# Minibinder variants against ArsN2

The target is the arsenic resistance N-acetyltransferase ArsN2 from Nitrogeniibacter aestuarii.

Target sequence: MTTRRISALANLDEACRMLAAEGLPTEDLTGANPPAMFGLFEGEALVGAVGLEAHPPFGLLRSLVVASDHRGRGLAQALIQFIEREAAQAGIRRIYLLTTSAQGFFESVGYCVSLRETAPAAITRTAQFAGLCPASATLMMRAVD

Starting minibinder: MVRYRRRSREITRRQARQVVRRFREDGGNPFHLRTERARRLVRELIREVRRRGSENAKLLAASEKDDGRVVVLFRTKSGRYRLYWYVPER

All structures and binding effects here are computed predictions, not measurements.

## V19I and D26Q

The V19I, D26Q variant is examined for binding, and the prediction is a large loss relative to the starting design. Binder Val19 originally grazes target Leu115 and Thr118, while binder Asp26 forms a salt bridge with target Arg94. The variant cannot be placed reliably on the target. Either the lost charge or the added bulk could be responsible.

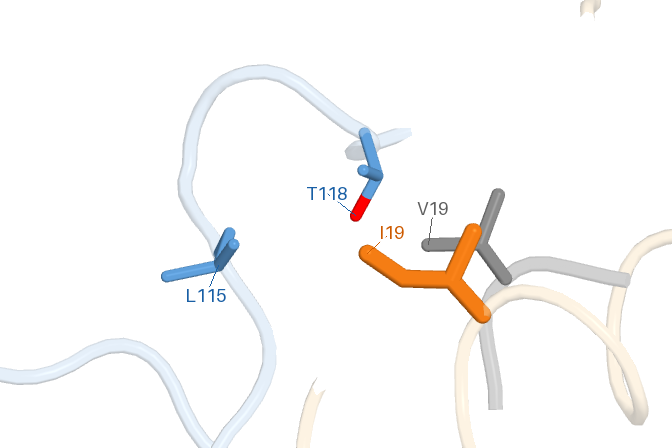
V19I near target Leu115 and Thr118, with the old side chain gray, the new one orange and target residues blue. Here and below, any dashes link polar atoms that lie close in one sampled model; the text goes by what most predictions agree on, which may be fewer bonds.

## R9Q and R69H

R9Q with R69H is predicted to make a much looser binder than the start. Binder Arg9 pairs with target Glu117, and binder Arg69 hydrogen-bonds to the target backbone at Glu117 and Ala119. Both replacements are shorter and largely uncharged, which may explain why no dependable binding arrangement emerges.

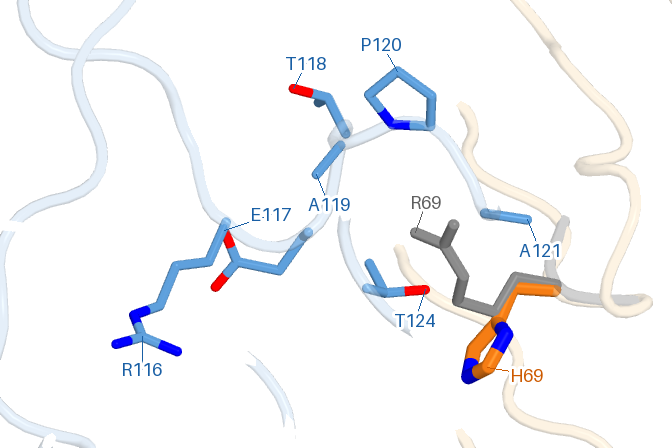
R69H, overlaid on the earlier design's pose, beside target Arg116 through Ala121 and Thr124.

## R22L

With R22L, the modelled binder far outperforms the start. Binder Arg22, on the first helix, lies against target Arg94 and Met141, bringing like charges together. Leucine keeps contact with both residues, so the gain probably comes from removing repulsion while preserving nonpolar packing. R22L is carried forward.

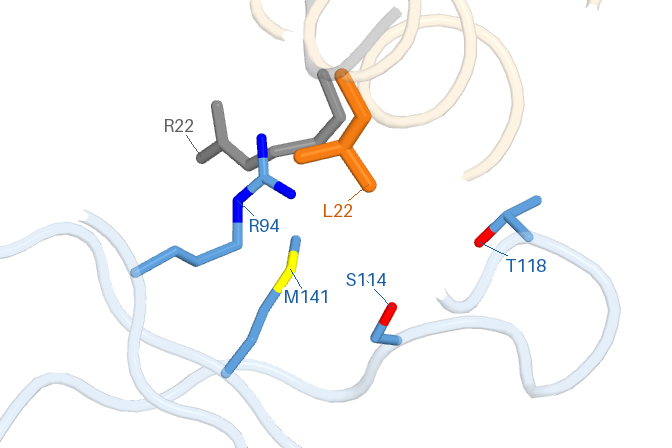
R22L with target Arg94, Ser114, Thr118 and Met141.

## I11F

I11F pushes predicted binding sharply below the best design so far. Binder loop residue Ile11 rests against target Leu115, as does the new phenylalanine, and binder Leu83 gains packing with target Glu117. These contacts do not explain the loss. Ile11 stays.

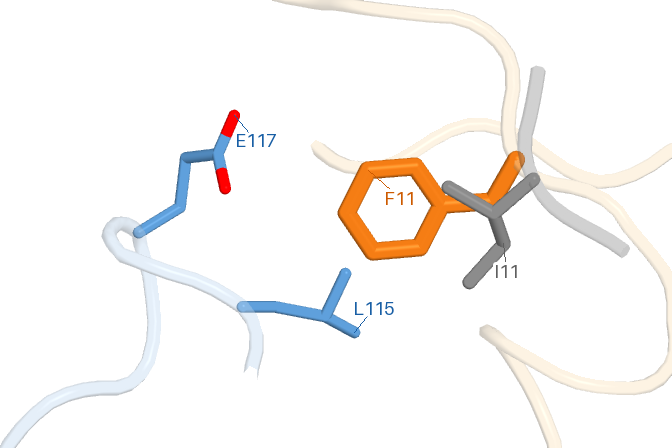
I11F beside target Leu115 and Glu117.

## V19Q and L22I

The computed affinity with V19Q and L22I trails far behind the best design so far. Binder Gln19 gains a hydrogen bond to target Thr118, but binder Ile22 loses target Met141, keeping only Arg94. Binder Lys65 and Leu83 now meet target Thr118 while binder Phe23 leaves it, and binder Asp67 loses its hydrogen bond to target Thr124. The new contacts apparently fail to compensate, and neither mutation is kept.

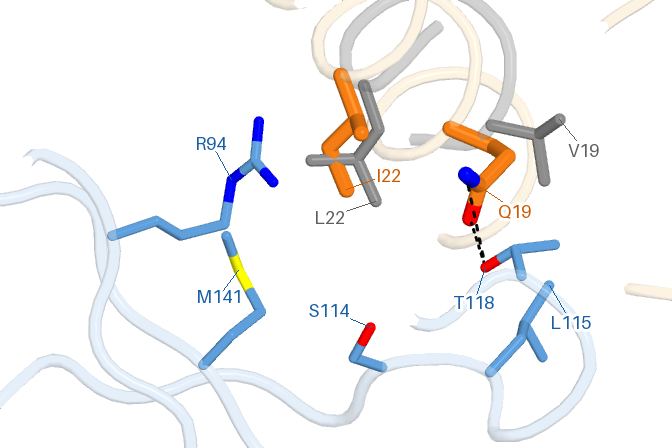
L22I and V19Q among target Arg94, Leu115, Thr118 and Met141.

## Q18N and L22V

Binding is modelled for Q18N with L22V, and the result is a large loss against the best design so far. Binder Gln18 hydrogen-bonds to the backbone of target Val113 and lies against target Met141; the shorter asparagine only brushes Val113. Binder Val22 retains leucine's partners, but the bond from binder Asp67 to target Thr124 disappears. Lost reach at position 18 is a plausible cause, though it is not isolated.

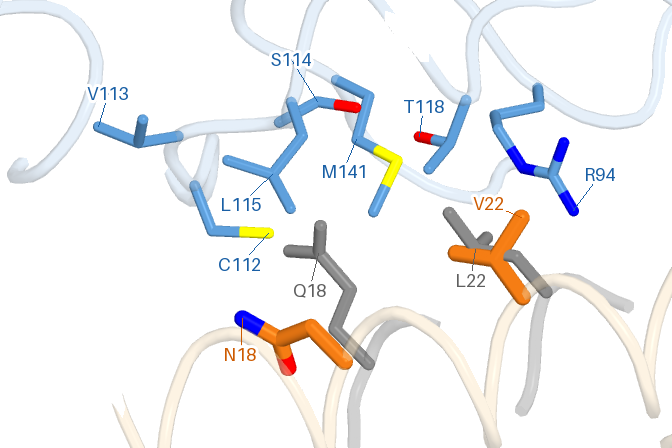
Q18N and L22V with target Arg94, Val113 and Met141.

## K65V

K65V is expected to give a looser binder than the best design so far. In that design, Lys65 on the binder's second strand only skims target Thr118 and Ala119. Valine contacts target Ala121 instead, perhaps because it is too short to reach toward Thr118. The mutation is dropped.

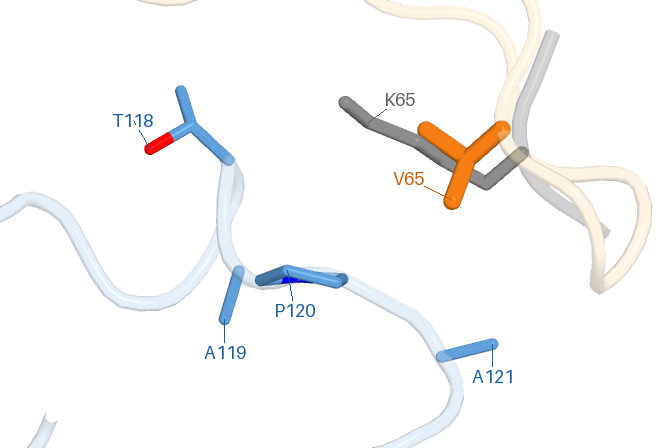
K65V beside target Thr118, Ala119, Pro120 and Ala121.

## Q18A and R21F

With Q18A and R21F, the modelled binder greatly underperforms the best design so far. Alanine cannot make binder Gln18's side-chain hydrogen bond to target Val113, and phenylalanine replaces binder Arg21, which has marginal contact with target Met141. The variant's placement is uncertain, so blaming the missing bond remains an inference.

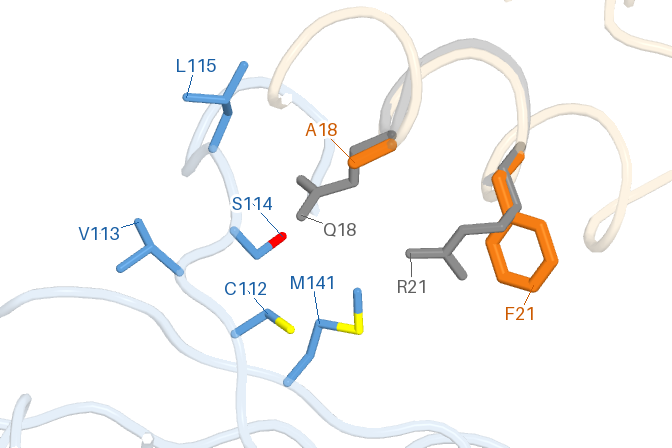
Q18A and R21F near target Cys112 through Leu115 and Met141.

## R69Y

R69Y drives predicted binding steeply down from the best design so far. Arg69, on the binder's third strand, hydrogen-bonds to the backbone of target Glu117 and Ala119, whereas tyrosine makes no lasting contact. Binder Lys65 takes over those backbone partners without rescuing the design. Arginine's long, multi-donor side chain probably suits this site particularly well.

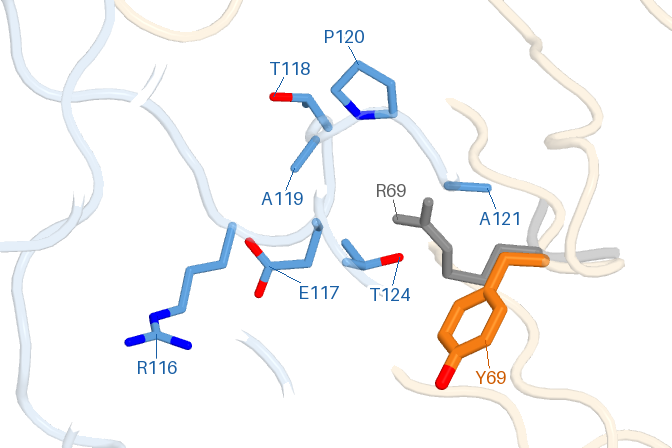
R69Y with target Arg116 through Ala121 and Thr124.

## L83D

The predicted affinity with L83D falls far short of the best design so far. Leu83, on the binder's fourth strand, lightly touches target Leu115 and Glu117. With aspartate, no trustworthy complex emerges. A negative charge likely sits poorly beside a hydrocarbon side chain and another carboxylate.

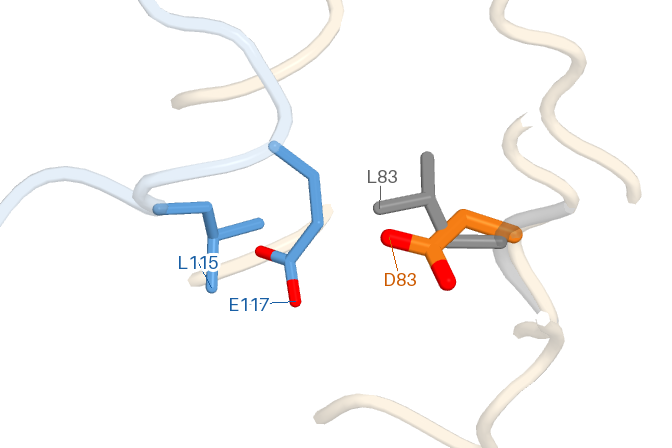
L83D, overlaid on the earlier design's pose, near target Leu115 and Glu117.

## Q18R

The Q18R variant is examined, and computed binding shows a large loss relative to the best design so far. Binder Arg18 preserves the hydrogen bond to the backbone of target Val113 but gives up packing with target Met141, while binder Lys65 settles against target Thr118. The hydrogen bond alone seems insufficient; glutamine's size and neutrality may matter too.

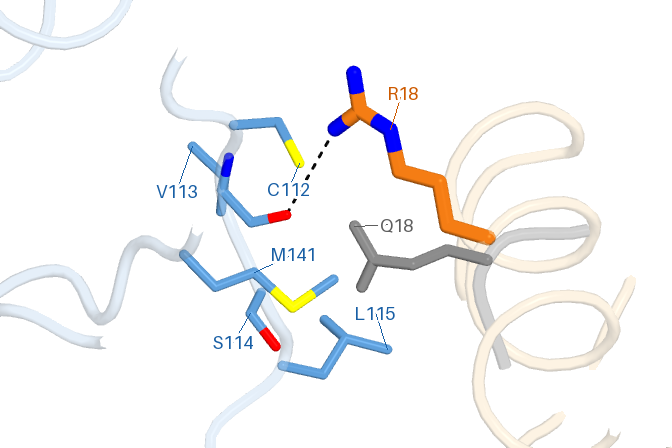
Q18R beside target Cys112 through Leu115 and Met141.

## I11M and V71M

I11M with V71M is predicted to bind far more loosely than the best design so far. Binder Met11 only grazes target Leu115, where isoleucine packs. Binder Met71 turns valine's faint contacts with target Glu117 and Thr118 into fuller ones. However, binder Phe23 loses target Thr118, and binder Asp67 loses its bond to target Thr124. The extra packing appears not to offset these losses.

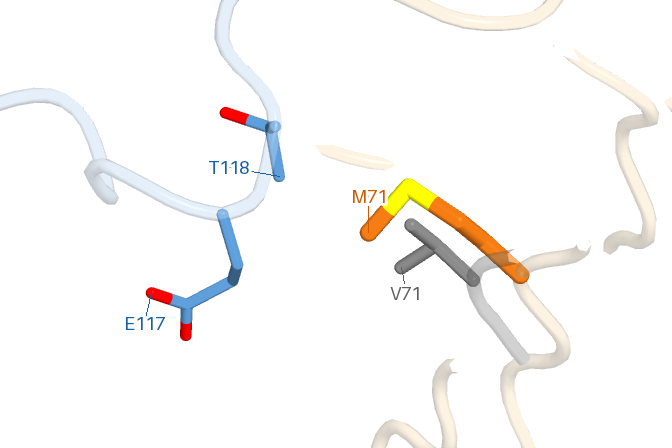
V71M beside target Glu117 and Thr118.

## R9W

With R9W, the modelled binder falls far below the best design so far. Tryptophan cannot reproduce the salt bridge from Arg9, on the binder's first strand, to target Glu117, and the variant has no reliable docking position. This suggests that the charge pair matters, although the ring's bulk may contribute.

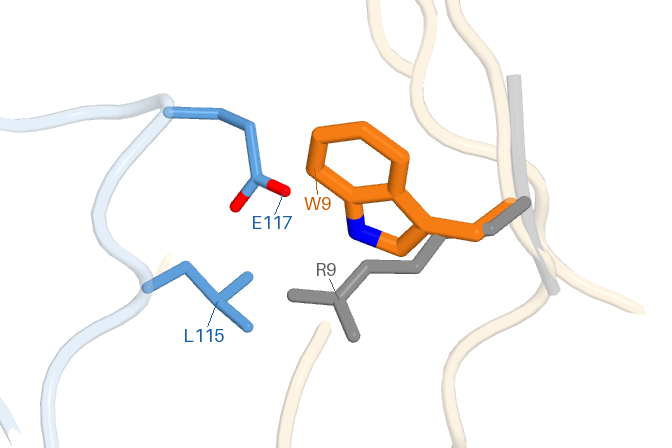
R9W, overlaid on the earlier design's pose, with target Leu115 and Glu117.

## R9W and F23Y

R9W with F23Y sends predicted binding far down from the best design so far. The salt-bridge partner of target Glu117 is again removed, and binder Phe23, which rests on target Thr118, acquires a hydroxyl. The complex is again uncertain. Since R9W alone already has this effect, little can be learned about the tyrosine.

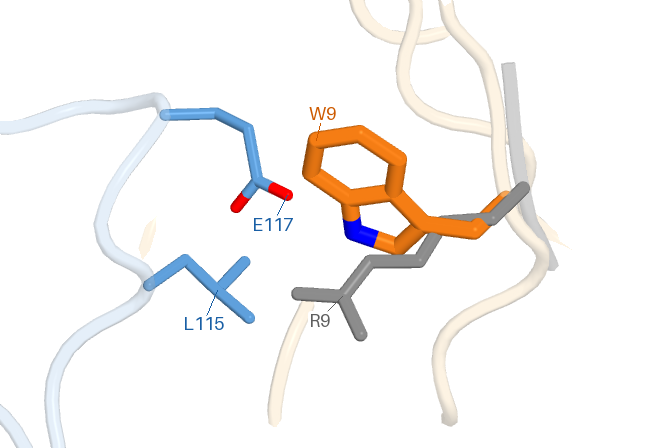
R9W in the double variant, overlaid on the earlier design's pose, near target Leu115 and Glu117.

## K65F and W85A

The computed affinity with K65F and W85A exceeds that of the best design so far. Binder Phe65 lies against target Thr118 and Pro120, replacing lysine's glancing contacts. Binder Ala85 keeps tryptophan's contact with target Glu117, against which binder Leu83 now also packs. An aromatic ring may cover the threonine and proline as valine cannot, while alanine may relieve crowding. Neither effect is isolated, and both mutations are carried forward.

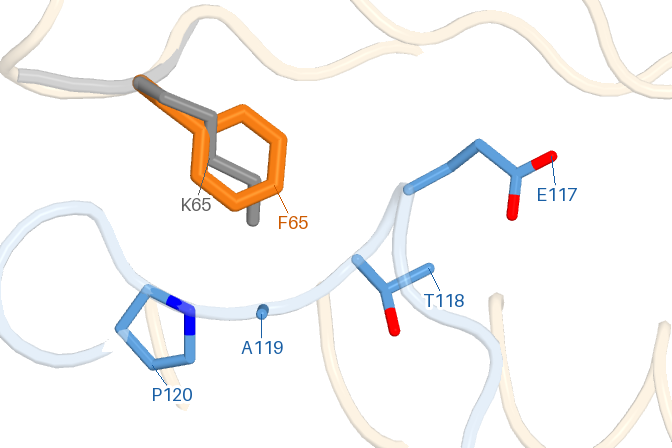
K65F with target Glu117, Thr118, Ala119 and Pro120.

## N29T and Y86F

Binding is modelled for N29T with Y86F, and the result is approximate parity with the best design so far. Neither binder position, 29 in a loop or 86 on the fourth strand, contacts the target consistently before or after, which fits the neutral outcome. Neither mutation is kept.

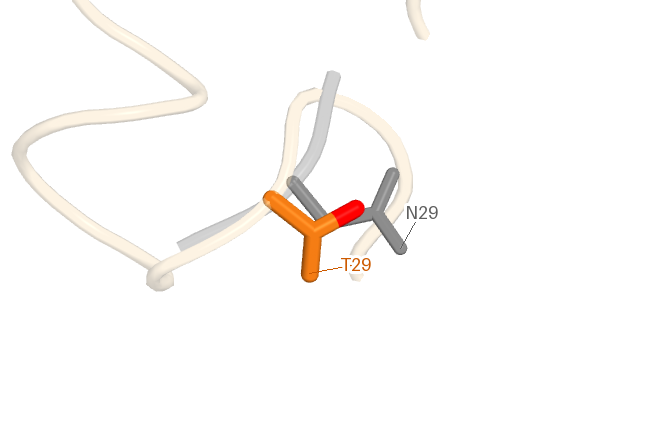
N29T, with no target residue close enough to be drawn.

## The resulting design

The best design overall carries R22L, K65F and W85A. It is predicted to bind far better than the start, with a confidently modelled interface.

Final sequence: MVRYRRRSREITRRQARQVVRLFREDGGNPFHLRTERARRLVRELIREVRRRGSENAKLLAASEFDDGRVVVLFRTKSGRYRLYAYVPER

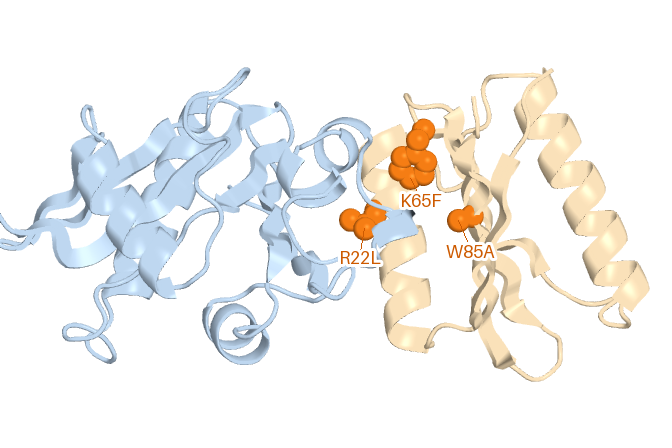
The final complex, with the target pale blue, the binder pale orange and the side chains changed by R22L, K65F and W85A as orange spheres.

## What ArsN2 wants from a binder

Around target Arg94 and Met141, the predictions favor leucine at binder position 22, with binder Glu25 and Asp26 pairing with the arginine. On the same helix, Gln18 combines a hydrogen bond to the backbone of target Val113 with packing against target Met141. Binder Ile11 and Gln15 cover target Leu115.

Along target Glu117 to Thr124, they favor arginine at binder positions 9 and 69, for the salt bridge and backbone hydrogen bonds respectively. Binder Phe23 covers target Thr118, and binder Asp67 bonds to target Thr124. An aromatic at binder position 65 is favored in combination with a small residue at 85.

The predictions argue against positive charge facing target Arg94, aspartate at binder position 83, and replacing binder Arg9, Ile11, Gln18 or Arg69. Variants that enlarge binder Val19 or put a beta-branched residue at 22 also fare poorly, although each carries another mutation. A new contact alone is no assurance of better predicted binding.